An arginine on a helix of the Deefgea acyltransferase is the most distinctive residue of the site considered here: a 117-residue nanobody meets it with a salt bridge, a backbone hydrogen bond and aromatic packing. All structures and binding outcomes below are computed rather than measured.

Target sequence: MNMATSPSNRAALTPFDRKLEYQSALLNVLRIAQRELILCERDYCESDIDSRACHDALWAFFTAPSPGRLKILVQNADFLATRCPRLLQLRDRFSHLIEIRQVTTFSYGQEKGFVIADRQLFMQRHHFSSFRGETGENPHVVANLQHDFALLWEQASPADSLQRLYL

Starting nanobody: EVQLVESGGGLVQPGRSLTLSCAASGFTSDEVRMGWYRQAPGKQRELVAAIFLPLTHYADSVKGRFTISRDNAKNSIYLQMNSLRPEDTALYYCAAVDFTRGAKDYWGQGTQVTVSS

Computed backbone of the complex, before any changes:
């Protein structure tokens, strides 16, 4: 099979609409990331973010020759606080590389979830009640999501409930 | 036993093209991210490009000039380097991360690329 000659495998835009596809898309973005990850989700309940696979992807990201930096925005931190011990252990071990902030419930952008790797690659789902979304490299989309993240990040507060978990 | 063997390095003039190859052996899954790093004397090793199909990633300094590709049947990756510049002179390493083995990383011995008039 001579698949190496086909340009149809380029990563311009890859749509998805199922839960497992959404979870795989997120994992694959974590696995390719080198220097910067930003994550924005309402609650992460259906993202599979605390899986062993996501843990190992983030471990590689933080232990690379130039360690990566991760910023996480969440609207409702309850799931992270109570069901994500692997992620919180990473946060504790790499505390100078990971920051988690909580956004108030009325901030712009709360309906969609997204991840951006290295200011070049994105995955987004368009609404928290659906798994419909895509991954891609479109600079316009990346710039818009980066802008939305920066605005929310400046208004977000430290996730105090997550700080109490390791006492 | 995982092994990564680079080839294709050499001396080329500015503006010319070169293709690097990396043959991998010992991987049995597709949960492996592969890529190219480079290190010039006295500088830190830096990422050039990475591939984890269908996703690719490029350093800003090479974007638009370099293309990474992967042939899963041959378990190989390639780096097509176009419009080469003197600042691309470096030792180029093939690298891999096997996510099925606790994100263990593997490195080749490197292949030298020298861009000089």
């Amino acid at each position: 099979m001579n698949m190496a000659t086909s340009p149809s495998n380029r990563a311009a835009l890859t749509p998805f609409d199922r839960k497992l596809e959404y979870q795989s898309a997120l994992l694959n973005v974590l696995r390719i990331a080198q220097r910067e990850l930003i994550l924005c989700e309402r609650d992460y309940c259906e993202s599979d973010i605390d899986s062993r696979a996501c843990h190992d992807a983030l471990w590689a990201f933080f232990t690379a020759p130039s360690p990566g930096r991760l910023k996480i925005l969440v609207q409702n931190a309850d799931f992270l606080a109570t069901r994500c011990p692997r992620l919180l252990q990473l946060r504790d071990r790499f505390s100078h590389l990971i920051e988690i902030r909580q956004v108030t419930t009325f901030s712009y952008g709360q309906e969609k979830g997204f991840v951006i790797a290295d200011r070049q690659l994105f995955m987004q789902r368009h609404h928290f009640s659906s798994f419909r979304g895509e991954t891609g490299e479109n600079p316009h989309v990346v710039a818009n999501l980066q802008h939305d993240f920066a605005l929310l990040w400046e208004q977000a507060s430290p996730a105090d409930s997550l700080q109490r978990l390791y006492l | 036993e995982v092994q990564l063997v680079e080839s294709g390095g050499g001396l080329v003039q500015p503006g010319r093209s070169l293709t690097l190859s990396c043959a991998a052996s010992g991987f049995t899954s597709d949960e492996v991210r592969m890529g190219w790093y480079r290190q010039a004397p006295g500088k830190q090793r830096e990422l050039v490009a990475a591939i984890f199909l269908p996703l690719t990633h490029y350093a800003d300094s090479v974007k638009g000039r370099f293309t990474i590709s992967r042939d899963n049947a041959k378990n190989s990756i390639y780096l097509q380097m176009n419009s080469l510049r003197p600042e691309d002179t470096a030792l180029y390493y093939c690298a891999a991360v096997d996510f099925t083995r606790g994100a263990k990383d593997y490195w080749g011995q490197g292949t030298q690329v020298t861009v000089s008039s």

Numbering is sequential along each chain, not by an antibody scheme, and residues belong to the binder unless assigned to the target. The arginine, target R31, shares its helix with target N28 and I32. Each trial mutates the running best, initially the starting nanobody.

## Trial 1: R33Q/Y58F

R33 in CDR1 hydrogen-bonds to the backbone of target R31 and rests against target I32, while Y58 in CDR2 grazes target Q120. Computationally, the variant binds far less favorably than the running best. It has no reliable pose, perhaps because glutamine is too short to reach that backbone.

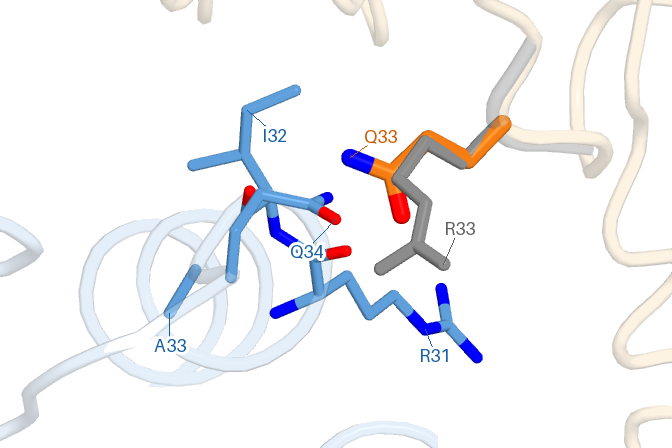
R33Q overlaid on the earlier pose, with the old side chain gray, the new one orange and target R31, I32 and Q34 blue. The close-ups each come from a single predicted structure, whose polar contacts are dashed; the text follows the consensus of the predictions, so the two can differ.

## Trial 2: E31Y/H57Y

E31 in CDR1 forms the salt bridge with target R31; H57 in CDR2 touches target Q34 and hydrogen-bonds to target D118 and Q120. With E31Y/H57Y, predicted binding suffers greatly. The new contacts are uncertain, but tyrosine cannot replace glutamate's charge and may crowd position 57.

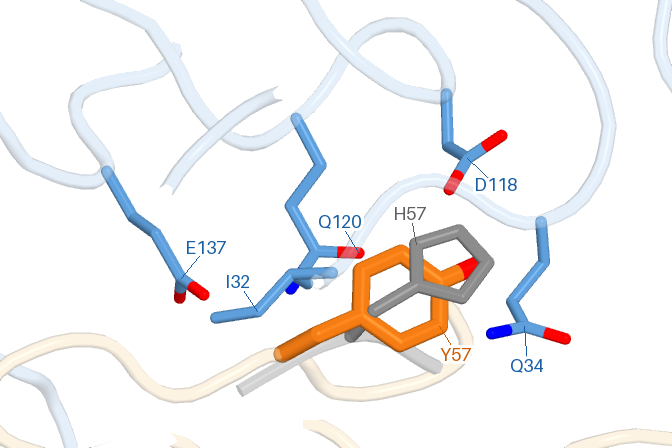
H57Y beside target Q34, D118 and Q120.

## Trial 3: E31Y/L55I

E31 pairs with target R31, and L55 in CDR2 nestles among target N28, I32 and L121. Here, modelled binding gets much worse, and no dependable pose emerges. The missing charge is a plausible cause, although isoleucine's branching may also fit poorly.

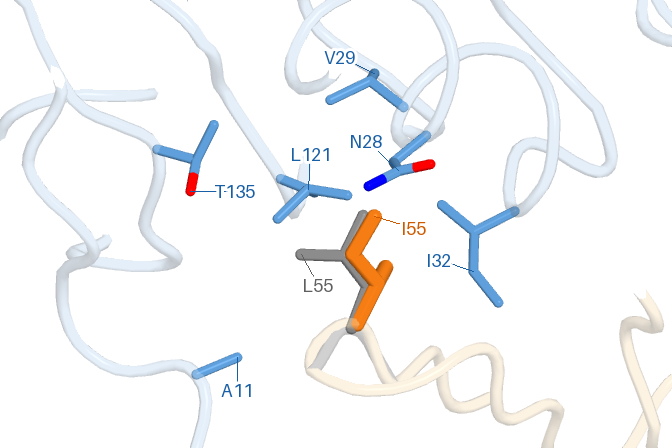
L55I on the earlier pose, near target N28, I32 and L121.

## Trial 4: R33Y/Y58Q

R33 engages target R31 and I32, whereas Y58 only brushes target Q120. One would expect this variant to bind far more weakly than the running best. Its placement is unresolved; a rigid ring probably cannot mimic arginine's flexible reach.

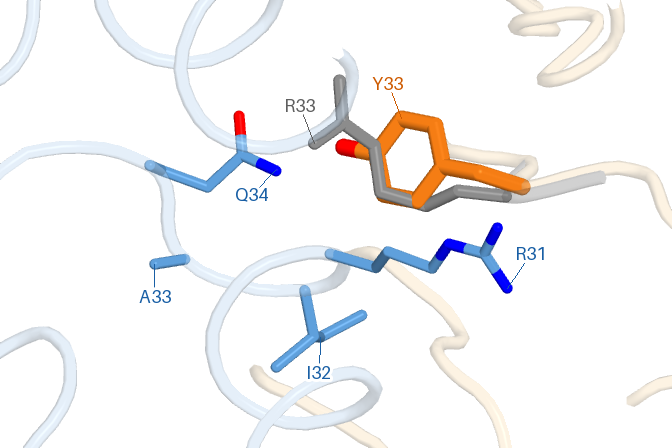
R33Y on the earlier pose, near target R31 and I32.

## Trial 5: R33N/T56P

R33 bonds to the target backbone, and T56 in CDR2 lightly touches target I32 and E137. After R33N/T56P, the binder shows a large loss in predicted affinity and lacks a trustworthy pose. Asparagine may fall short of the backbone, and proline may distort CDR2.

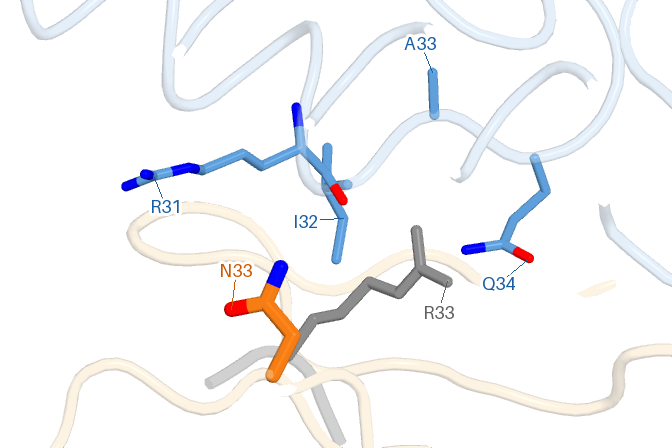
R33N on the earlier pose, beside target R31 through Q34.

## Trial 6: I51F/A103L

I51 in CDR2 skims target I32, and A103 in CDR3 sits against target D56. Computationally, the binder carrying I51F/A103L compares very unfavorably with the running best. Its contacts cannot be assigned, but both mutations add bulk, so crowding at either position is possible.

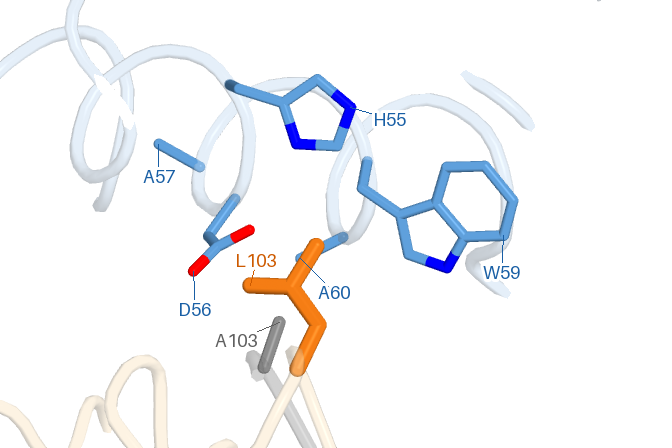
A103L on the earlier pose, near target D56, W59 and A60.

## Trial 7: R33Q/F99E

R33 holds the backbone of target R31, while F99 in CDR3 lies against target R31 and A57. With these mutations, predicted binding suffers severely, leaving no convincing pose. Removing the aromatic ring may compound the loss of arginine's reach.

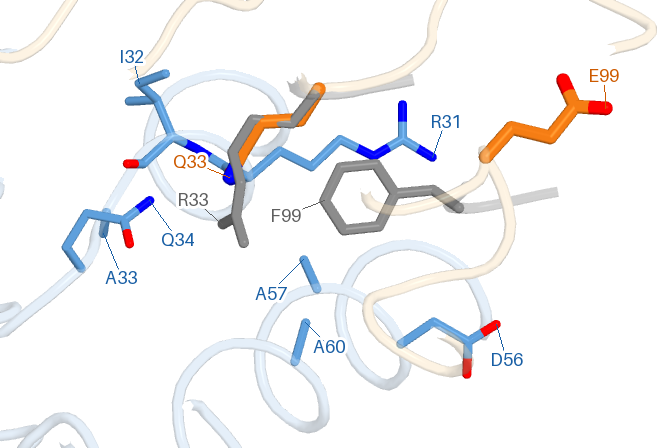
R33Q/F99E on the earlier pose, near target R31, I32 and A57.

## Trial 8: R33Q/T56N

R33 contacts target R31 and I32; T56 lies at the fringe of target I32 and E137. Modelled binding gets much worse, and the pose is uncertain. R33Q has now fared poorly with different partners, which points to the arginine without isolating it.

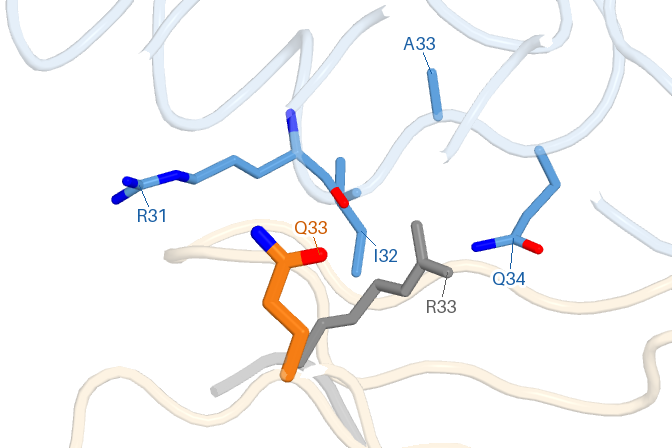
R33Q on the earlier pose, beside target R31 and I32.

## Trial 9: F52Y/P54G

In CDR2, F52 leans on target N28 and R31, while P54 makes no consistent contact. One would expect this variant to bind far more tightly, and it becomes the running best.

Y52 keeps the ring's contacts, reaches target I32 and hydrogen-bonds to target R31. Elsewhere, hydrogen bonds from framework Y37 to target Q34 and from H57 to target Q120 disappear. The hydroxyl plausibly helps secure the arginine, but glycine may also let the loop settle, so neither mutation earns sole credit.

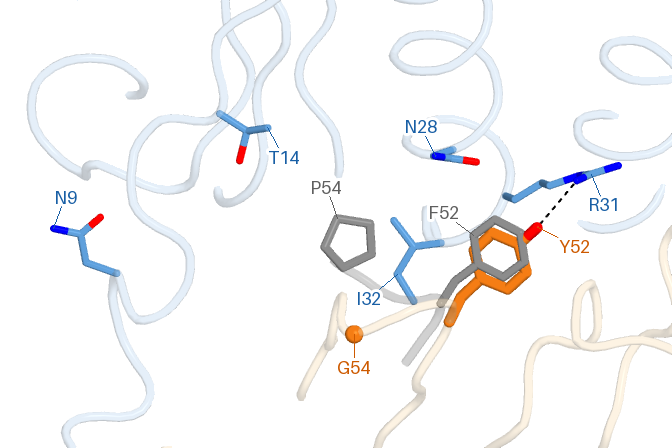
F52Y/P54G with target N28, R31 and I32.

## Trial 10: L55D/Y58F

L55 covers target N28, I32 and L121, and Y58 scarcely meets target Q120. After L55D/Y58F, predicted affinity falls far below that of the new running best.

The pose shifts, and F58 has no stable contact. D55 still touches target L121 and gains a salt bridge with target R10, but lies near the like-charged target E137. Repulsion and lost hydrophobic packing probably outweigh the new bridge.

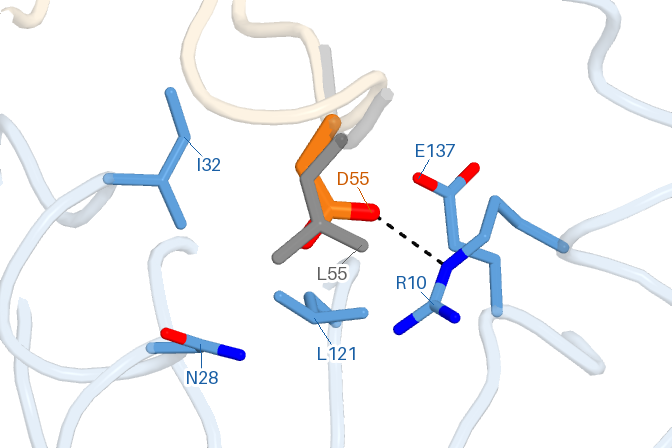
L55D among target R10, L121 and E137.

## Trial 11: L55Q/F99R

L55 rests on target N28, I32 and L121, and F99 on target R31 and A57. Computationally, the variant binds much less favorably, with no settled pose. Both mutations make hydrophobic positions polar, and R99 may be repelled by target R31.

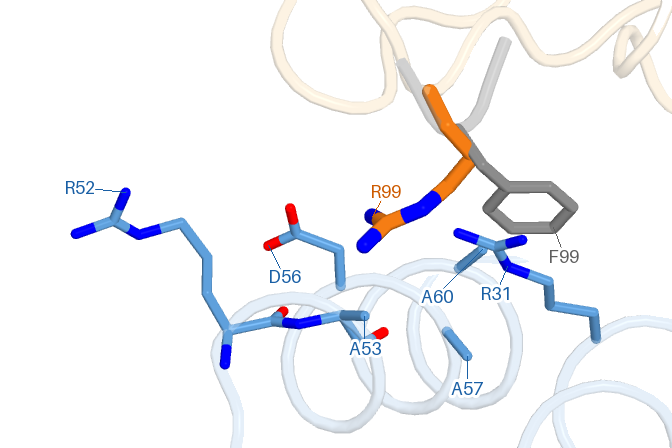
F99R on the earlier pose, near target R31, D56 and A57.

## Trial 12: Y52S/F99L

Y52 touches target N28 and I32 and hydrogen-bonds to target R31, which F99 also flanks. With Y52S/F99L, predicted binding suffers heavily. No pose is well supported, possibly because the smaller side chains leave the target arginine without aromatic cover.

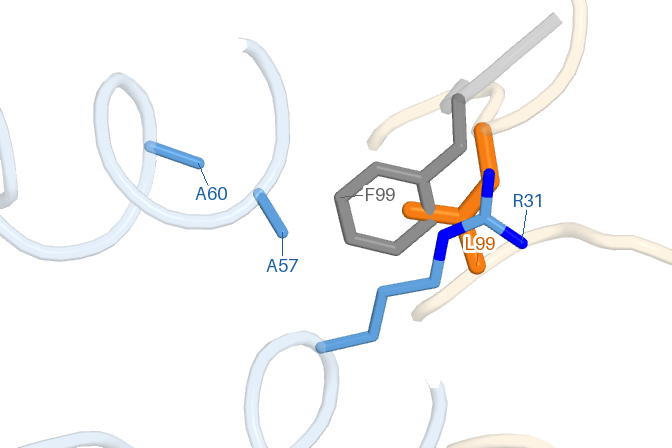
F99L on the earlier pose, near target R31, A57 and A60.

## Trial 13: H57N/D105R

H57 contacts target Q34 and hydrogen-bonds to target D118; D105 in CDR3 has no lasting contact. Here, modelled binding gets better, and the variant becomes the running best.

N57 retains those partners and adds packing and a backbone hydrogen bond with target I32, which Y52 no longer touches. R105 bonds to the backbone of target A60 and lies against target A64, while framework K63 gains a hydrogen bond to target Q120. The compact amide and the long arginine both appear suited to exposed backbone, and either could drive the gain.

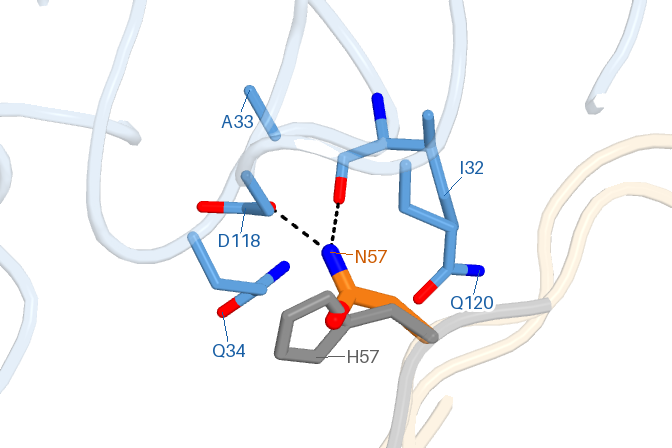
H57N with target I32, Q34 and D118.

## Trial 14: E31Q/R33F

E31 pairs with the charge of target R31, and R33 with its backbone. One would expect this variant to bind much more weakly than the running best. Its geometry is unresolved, but glutamine lacks the charge and phenylalanine's side chain cannot donate the hydrogen bond, likely loosening CDR1.

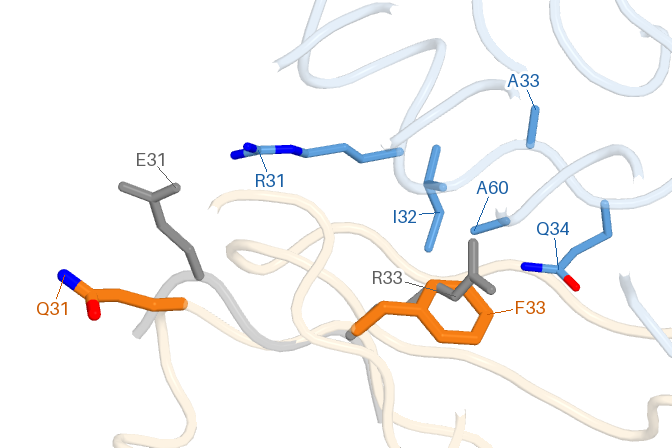
E31Q/R33F on the earlier pose, near target R31 and I32.

## Trial 15: Y52H/A103N

Y52 touches target N28 and hydrogen-bonds to target R31; A103 abuts target D56. After Y52H/A103N, the binder shows a steep loss in predicted affinity.

H52 keeps only packing against target R31, and L55 loses target L121. N103 touches target D56 and W59. Poorer CDR2 packing may explain the result, although extra bulk at 103 could contribute.

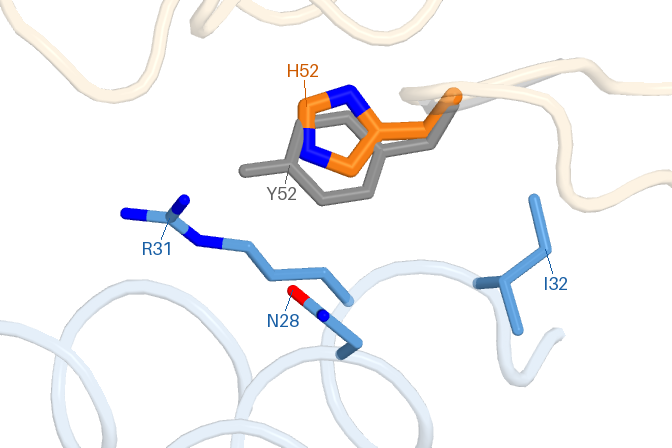
Y52H with target N28, R31 and I32.

## Trial 16: Y52A/F99I

Y52 and F99 both border target R31, also touching target N28 and A57, respectively. Computationally, the variant binds far less favorably and cannot be placed reliably. As in trial 12, smaller nonaromatic residues seem unable to replace the pair of rings.

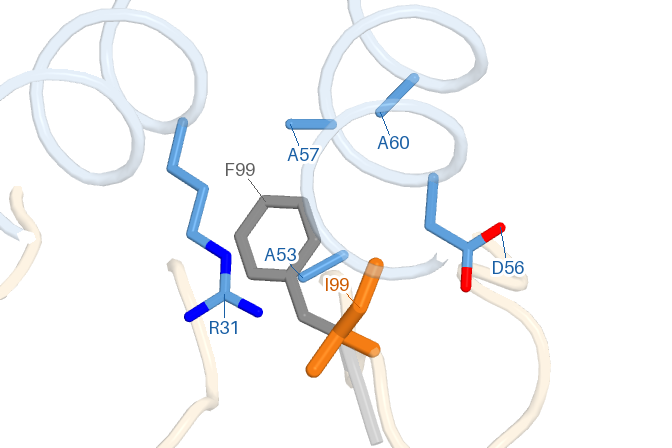
F99I on the earlier pose, near target R31 and A57.

## Trial 17: E31Y/F99Q

E31 balances the charge of target R31, while F99 spans target R31 and A57. With E31Y/F99Q, predicted binding suffers sharply. No credible pose remains, plausibly because charge pairing and aromatic packing are removed together.

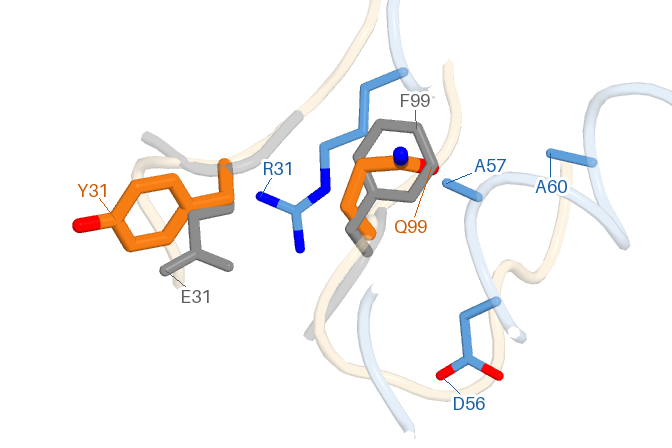
E31Y/F99Q on the earlier pose, near target R31, D56 and A57.

## Trial 18: R33L/L55M

R33 bonds to the backbone of target R31, and L55 meets target N28, I32 and L121. Modelled binding gets much worse, with the pose left uncertain. Methionine remains hydrophobic, so losing arginine's hydrogen bond seems the likelier cause, although shape at 55 may matter too.

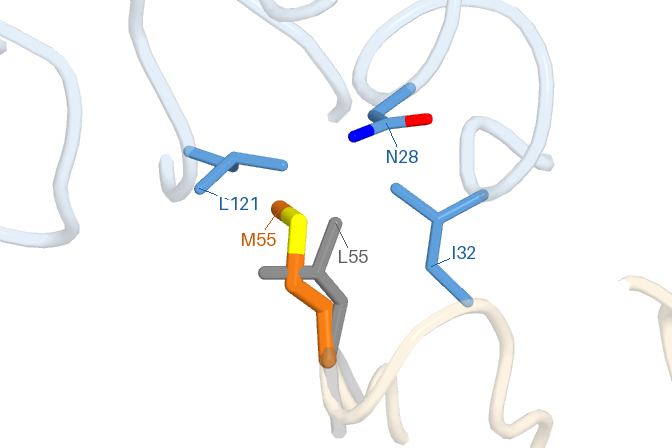
L55M on the earlier pose, near target N28, I32 and L121.

## The overall best design

The trial 13 design, carrying F52Y/P54G/H57N/D105R, ranks highest. It is predicted to bind far better than the start, through a confidently modelled interface.

Final sequence: EVQLVESGGGLVQPGRSLTLSCAASGFTSDEVRMGWYRQAPGKQRELVAAIYLGLTNYADSVKGRFTISRDNAKNSIYLQMNSLRPEDTALYYCAAVDFTRGAKRYWGQGTQVTVSS

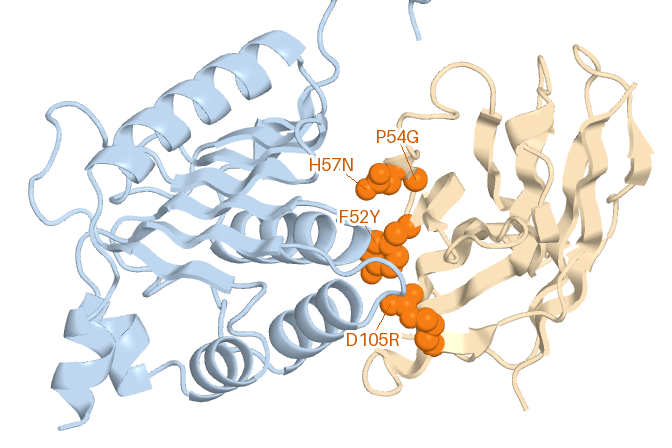
The final complex, with the target pale blue, the binder pale orange and side chains that differ from the start as orange spheres.

## What this target wants

The predictions favor surrounding target R31 with an acid at binder position 31, a long hydrogen-bond donor at 33, tyrosine at 52 and phenylalanine at 99, with glycine at 54 accompanying the tyrosine. They favor leucine at 55 against target I32 and L121, and a small residue at 103. Asparagine at 57 and arginine at 105 extend hydrogen bonding to the target backbone. The framework completes the modelled interface, with L47 on target Q34, K63 bonded to target Q120, and Y37 and W107 on target P65.

Because every trial pairs mutations, individual preferences remain inferences. The predictions argue against neutralizing E31, replacing R33, shrinking or removing the rings at 52 and 99, placing polar or charged side chains at 55 or 99, and adding bulk at 51 and 103.